The target is a predicted transcriptional regulator from Actinomycetes.

Target sequence: MPRLGPLEAAIMDVLWSSDGPLTVREVIDRMHGRRALAYTTVMTVLTNLYRKDMVEREPAGRAYRYRPSVSREEAAAASLREVLDASSDPRSVLMHFAETASDEESTILRDGLARRSQQP

Starting minibinder sequence: SDDEEELRAAIAGLKLFLNVLNKVESGEIDQEYVDKQQDEIAEDLEERIEKFLGRDSRLARRIRRLARSDPETFFRETKELVRELIRELER

Predicted complex (target, then binder):
């Protein structure tokens, strides 16, 4: 999963929060707290996300509509992987994370590891 | 300043857009991508040109003419216009 720049991340957040696919104009309309974003800027970012396989698109009359191709959770997991891969000592990072995990987190991790070891 | 940061952001956005146009020219991106959005692209570029260079600037007149052109002419000429706009803003 490639790293997302700030605008890319903001646009993905809009798409993940939407009930369905959005056009460039609709994404612009939903970008809270941003000044008037240029159409070509959002168009370009969505094109780059499409080329990174982060979004899908479909024709919608005279435009394209975009939807995420990965879940928010899949993208978040990829970010965690990137943090580990960039670490000079990933073993210590994992140990610290595990040692500070809540009871709920520990249960989830145990379940995930159990499922992994039972794959055919 | 705020004005300098706004200008730098505008230039960066135009450069990213030019990169997409180059990919369309090479065939990496379908030409239809630009053709379907011609009106929106033209309106956006006109607004940005008028903001930074003025309503009666040479580039403002040029984009207004291009907005009415056939898609092939629009694509070819807009790519060159965007290149020139970047140069003007970097001066």

All structures and binding effects here are computed rather than measured, so they may be mistaken.

## Round 1: E40Y

Problem: What does E40Y, in the binder's second helix, do to the starting design?

Solution: Its rank hardly changes, so the start is kept. Tyrosine rests against target Y39, as glutamate does, and adds a hydrogen bond to target R62 without evident benefit.

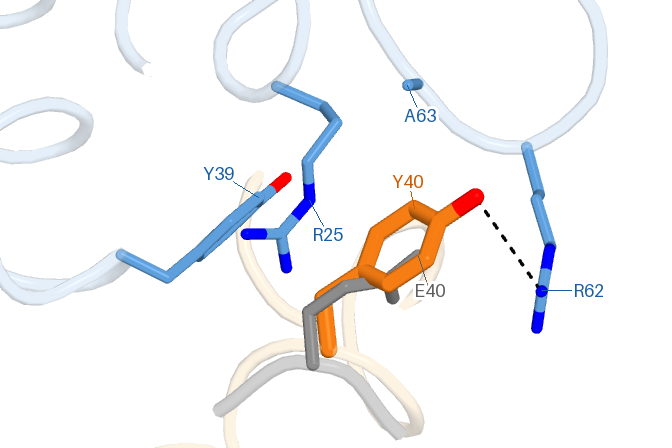
E40Y, with the old side chain gray, the new one orange, and target R25, Y39, R62 and A63 blue. In every panel, a dashed line is a polar contact in that particular model; the text goes by what most predictions agree on, which may be fewer bonds.

## Round 2: K36I

Problem: How does K36I, one turn earlier, fare?

Solution: It ranks far higher and becomes the best design so far. Isoleucine keeps lysine's contacts with target R62 and Y64 and adds target A63, while binder Y33, Q37 and D44 also gain contacts. A compact nonpolar side chain probably suits this patch better than a positive charge beside an arginine.

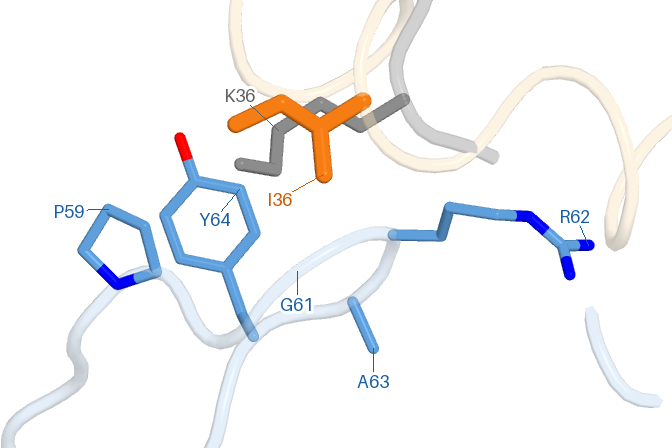
K36I beside target R62, A63 and Y64.

## Round 3: I29T

Problem: With K36I carried forward, what follows from I29T in the loop before helix 2?

Solution: The design ranks far lower, and its placement on the target becomes uncertain. Isoleucine only grazes target T47 and R51, which hardly explains so large a drop. Its nonpolar bulk may help shape the binder's loop.

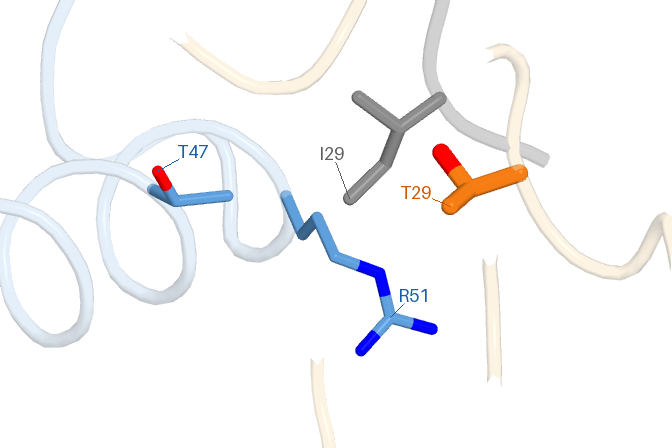
I29T near target T47 and R51.

## Round 4: E32D

Problem: Does shortening an acidic side chain in helix 2 through E32D matter?

Solution: Yes, it ranks lower. Either residue only brushes target Y64, so the effect may be indirect: binder Q37 loses contact with that tyrosine, and binder R48 loses its hydrogen bond to target T40.

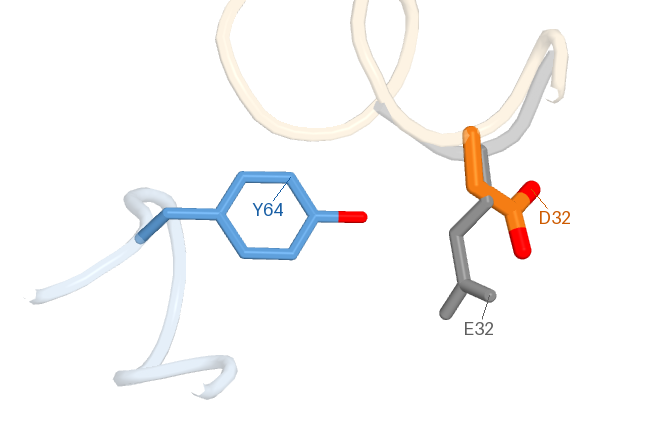
E32D next to target Y64.

## Round 5: E40Y

Problem: How does E40Y behave with binder I36 present?

Solution: It ranks about level with the best design so far and is set aside. Contact with target Y39 persists, while a salt bridge to target R25 gives way to packing against target R62, apparently an even trade.

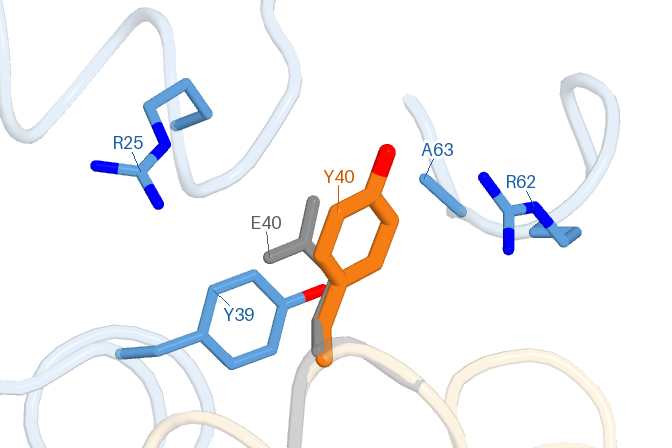
E40Y among target R25, Y39 and R62.

## Round 6: I36L

Problem: What happens when I36L moves the branch point of this helix 2 side chain?

Solution: Leucine ranks lower. It still meets target R62 and Y64, but touches target P59 in place of A63. Binder V20 also loses target T44, and binder Y33 loses target R57 and Y66. Shape therefore seems to matter here as well as nonpolar character.

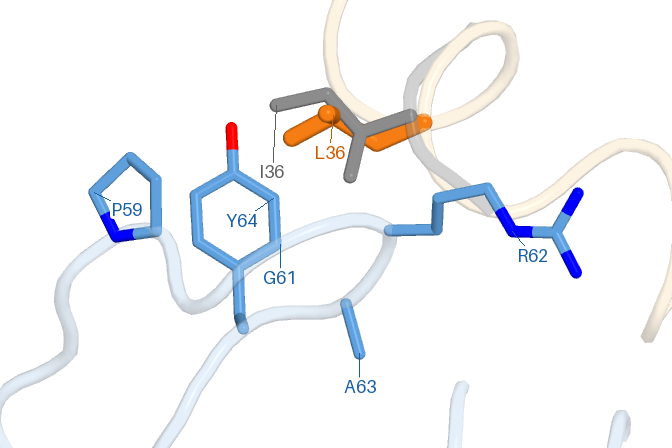
I36L against target P59, R62, A63 and Y64.

## Round 7: I41F

Problem: I41F puts an aromatic ring on helix 2. How does it compare?

Solution: It ranks far lower, and no reliable complex is predicted. Isoleucine sits against target T40 and M43, where there is probably too little room for a rigid ring.

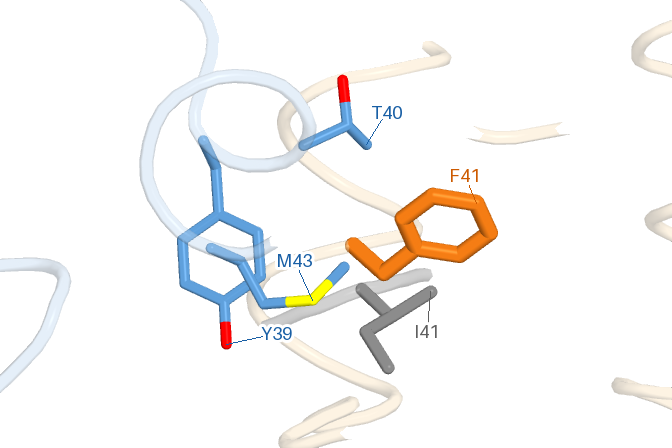
I41F with target Y39, T40 and M43.

## Round 8: E43K

Problem: What is the effect of E43K, a charge reversal on helix 2?

Solution: The rank is essentially unchanged, and binder E43 stays. Glutamate makes only marginal contact with target R25, and lysine brings a like charge near it. A flexible side chain at the rim can plausibly escape much of that repulsion.

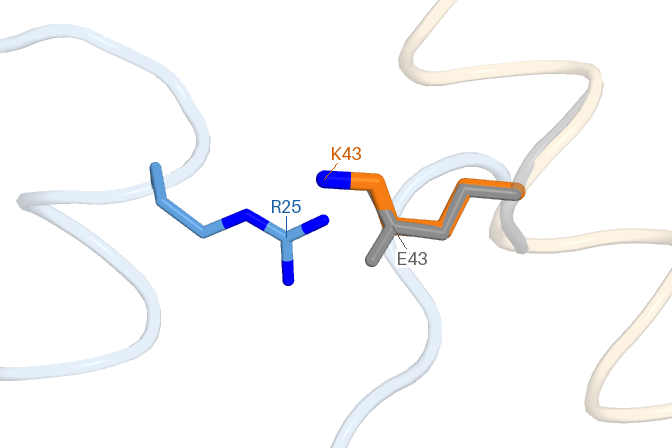
E43K near target R25.

## Round 9: D44F

Problem: Where does D44F, at the next position along, rank?

Solution: Far lower, with no dependable binding arrangement. Aspartate nestles against target A38, Y39 and T40, hydrogen bonding to the backbone of Y39 and T40 and to the T40 side chain. A phenyl ring cannot supply those bonds, which likely explains the fall.

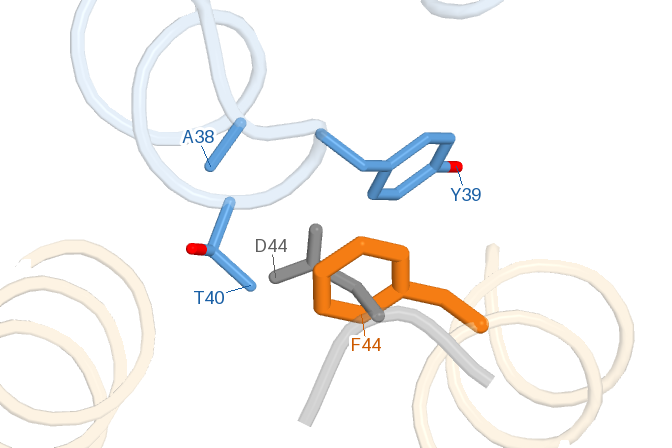
D44F beside target A38, Y39 and T40.

## Round 10: D44E

Problem: What about D44E, which keeps the charge and lengthens the side chain?

Solution: This replacement also ranks far lower and leaves the binder's position unresolved. Charge alone is evidently insufficient. The hydrogen bonds to target Y39 and T40 seem to require aspartate's shorter reach.

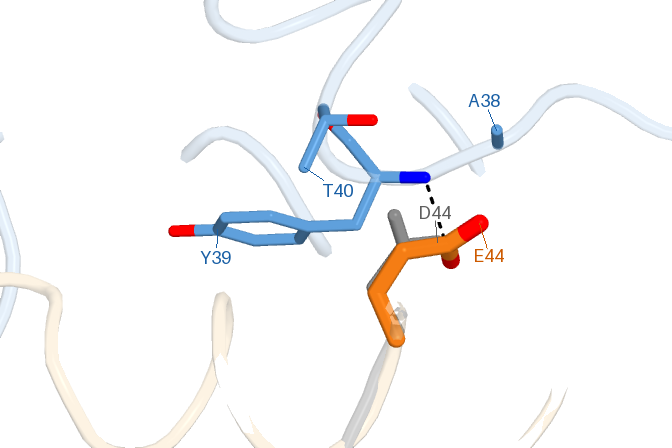
D44E alongside target A38, Y39 and T40.

## Round 11: Y33H

Problem: How does the design respond to Y33H, early in helix 2?

Solution: It ranks far lower. Tyrosine lies against target M43, T47, R57 and Y64 and hydrogen bonds to target T47 and Y66, whereas histidine makes only a backbone hydrogen bond to target R57. The binder shifts, taking its I36 off target R62, A63 and Y64. New contacts from binder E32, D35 and Q37 apparently cannot compensate.

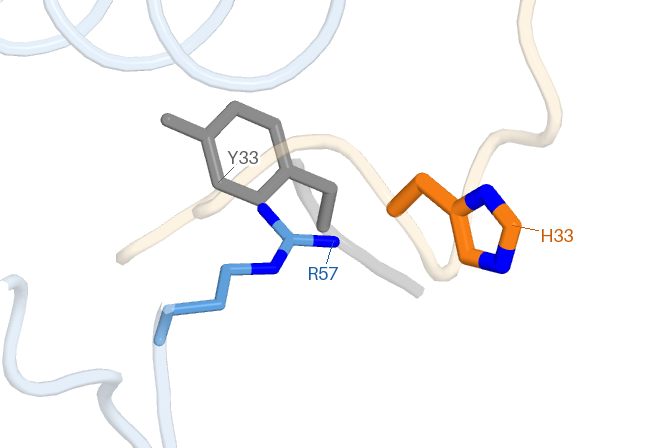
Y33H and target R57, with the old binder overlaid on the new pose.

## Round 12: R48Y

Problem: What comes of R48Y, farther down helix 2?

Solution: The variant ranks far lower. Tyrosine retains arginine's contact with target A38 but lacks its hydrogen bond to target T40. The missing bond, the ring's bulk or both may be responsible.

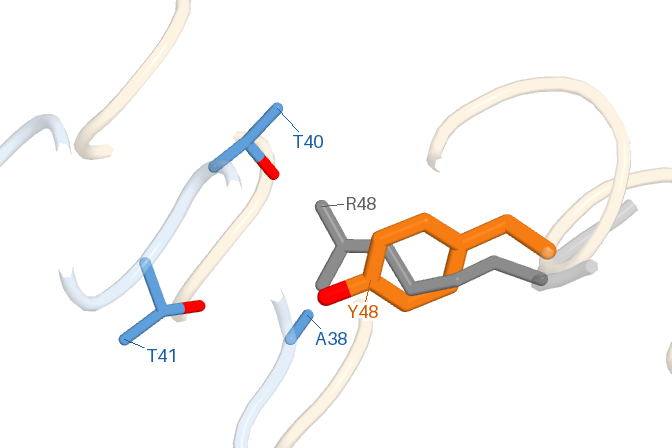
R48Y by target A38, T40 and T41.

## Round 13: R48Q

Problem: How does R48Q do at the same position?

Solution: Glutamine ranks higher and joins K36I in the best design so far. It keeps the hydrogen bond to target T40, although it gives up target A38 and binder I41 loses contact with T40. Together with round 12, this suggests that the bond matters more than the packing or the positive charge.

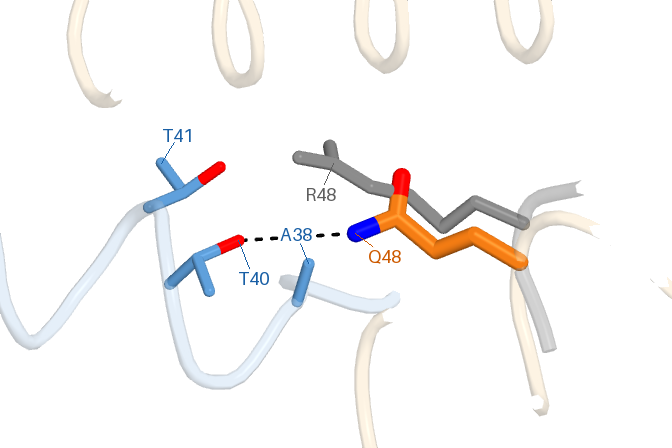
R48Q with target A38, T40 and T41.

## Round 14: V20H

Problem: Starting from K36I+R48Q, what does V20H in helix 1 change?

Solution: The design ranks lower, though histidine touches target T44 and T47 just as valine does. Binder Q48 loses its hydrogen bond to target T40, and binder K23 approaches the similarly charged target R51. The larger side chain may nudge the interface out of alignment.

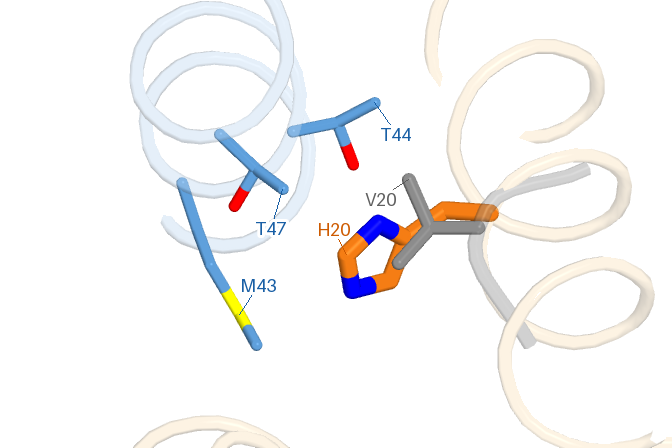
V20H facing target M43, T44 and T47.

## Round 15: F17I

Problem: F17I exchanges a ring for a branched chain in helix 1. What results?

Solution: A far lower rank, and the binder can no longer be placed with confidence. Phenylalanine covers target T40 and M43, a surface that isoleucine, although also nonpolar, is probably too short to span.

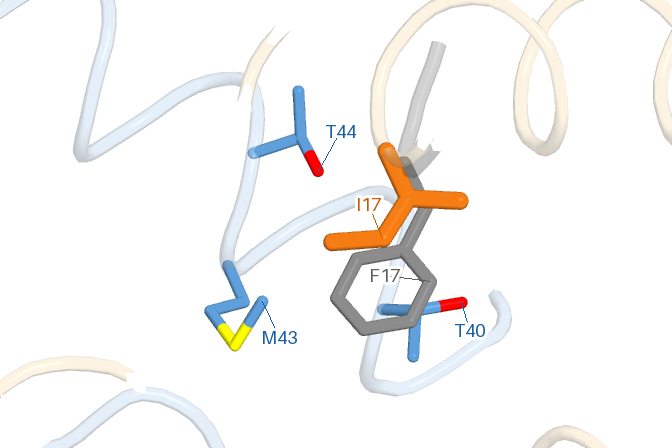
F17I opposite target T40, M43 and T44.

## Round 16: E40Y

Problem: Where does E40Y land when added to K36I+R48Q?

Solution: At about the same rank, so it is not adopted. Tyrosine keeps target Y39 and again exchanges the salt bridge with target R25 for contact with target R62. Binder I36 also slips off target P59.

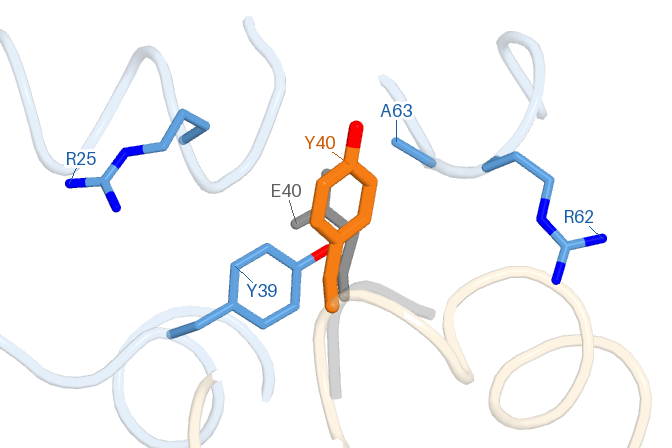
E40Y near target R25, Y39 and R62.

## Round 17: E43D

Problem: Does E43D, a shorter acid on helix 2, alter the ranking?

Solution: Not appreciably, and glutamate is retained. Its faint contact with target R25 disappears and binder K23 nears target R51. As in round 8, binder position 43 appears to contribute little.

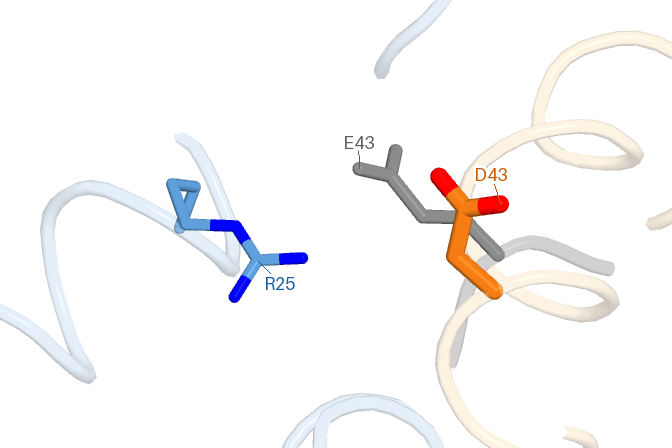
E43D and target R25.

## Round 18: Y33V

Problem: What does Y33V, a small nonpolar replacement in helix 2, do?

Solution: It ranks higher, giving a new best design so far. Valine touches only target Y64, surrendering tyrosine's hydrogen bonds and its packing with target M43, T47 and R57. However, binder Q37 now packs against target Y39, and binder I41 regains target T40. Valine may let the helix settle more snugly, whereas the polar histidine offers neither this fit nor tyrosine's reach.

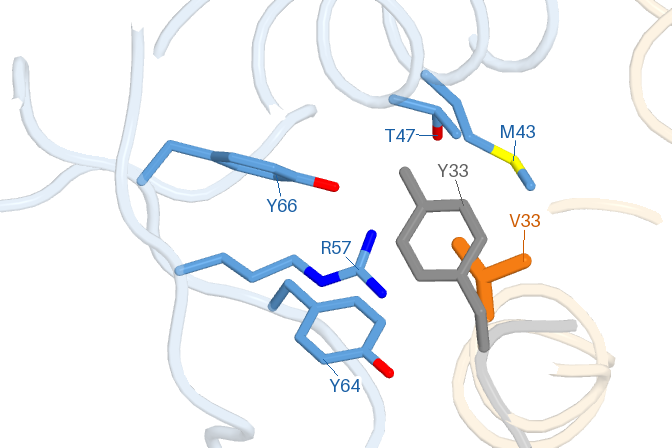
Y33V amid target M43, T47, R57, Y64 and Y66.

## Round 19: E40Y

Problem: With Y33V carried forward, how does E40Y compare?

Solution: The two designs rank about equally, and binder E40 remains. Tyrosine once more trades target R25 for R62 while staying on target Y39. Binder V20 gains contact with target T47 and binder E32 hydrogen bonds to target Y64, without a clear net effect.

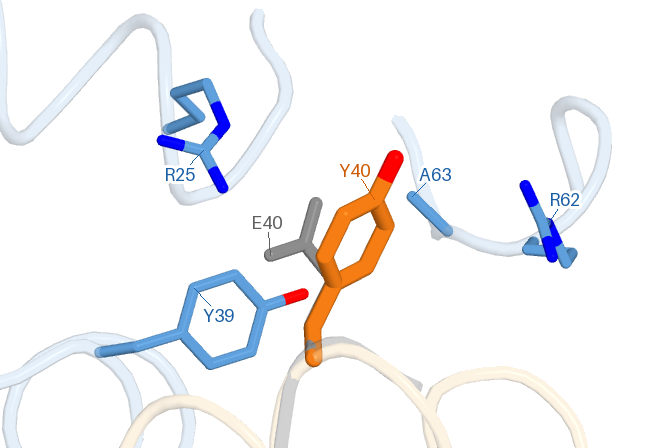
E40Y beside target R25, Y39, R62 and A63.

## What the predictions favor

The best design overall is Y33V+K36I+R48Q, which ranks far higher than the start and has a confidently predicted interface.

Final sequence: SDDEEELRAAIAGLKLFLNVLNKVESGEIDQEVVDIQQDEIAEDLEEQIEKFLGRDSRLARRIRRLARSDPETFFRETKELVRELIRELER

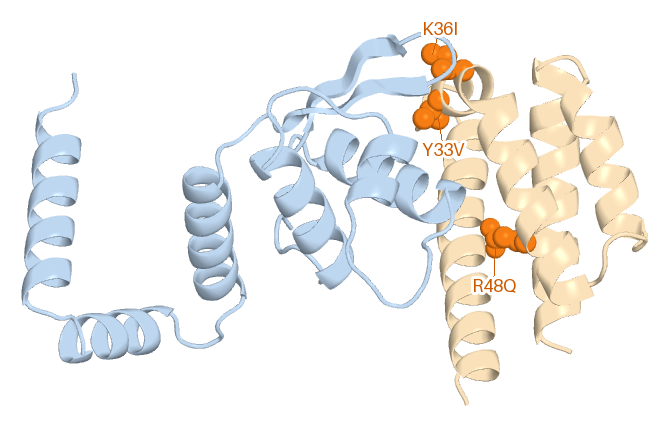
The whole final complex, with the target pale blue, the binder pale orange and the side chains changed by Y33V+K36I+R48Q as orange spheres.

The predictions favor an interface carried mainly by the binder's second helix, with closely fitted nonpolar side chains. Isoleucine at 36 covers target P59, R62, A63 and Y64, valine at 33 adjoins target Y64, and isoleucine at 41 meets target T40 and M43. Outside that helix, they favor phenylalanine at 17 over target T40 and M43, valine at 20 against target T44, and isoleucine at 29 by target R51.

The preferred polar anchors gather around target T40: aspartate at binder position 44, which also reaches the target backbone, and glutamine at 48. Binder positions 40 and 43 tolerate the replacements tried, despite their modelled salt bridges with target R25.

The predictions weigh against aromatic rings at binder positions 41, 44 and 48, histidine at 20 or 33, lysine at 36, threonine at 29 and isoleucine at 17. Even the conservative E32D, I36L and D44E rank lower, so this target appears to select for side-chain length and branching as well as chemical class.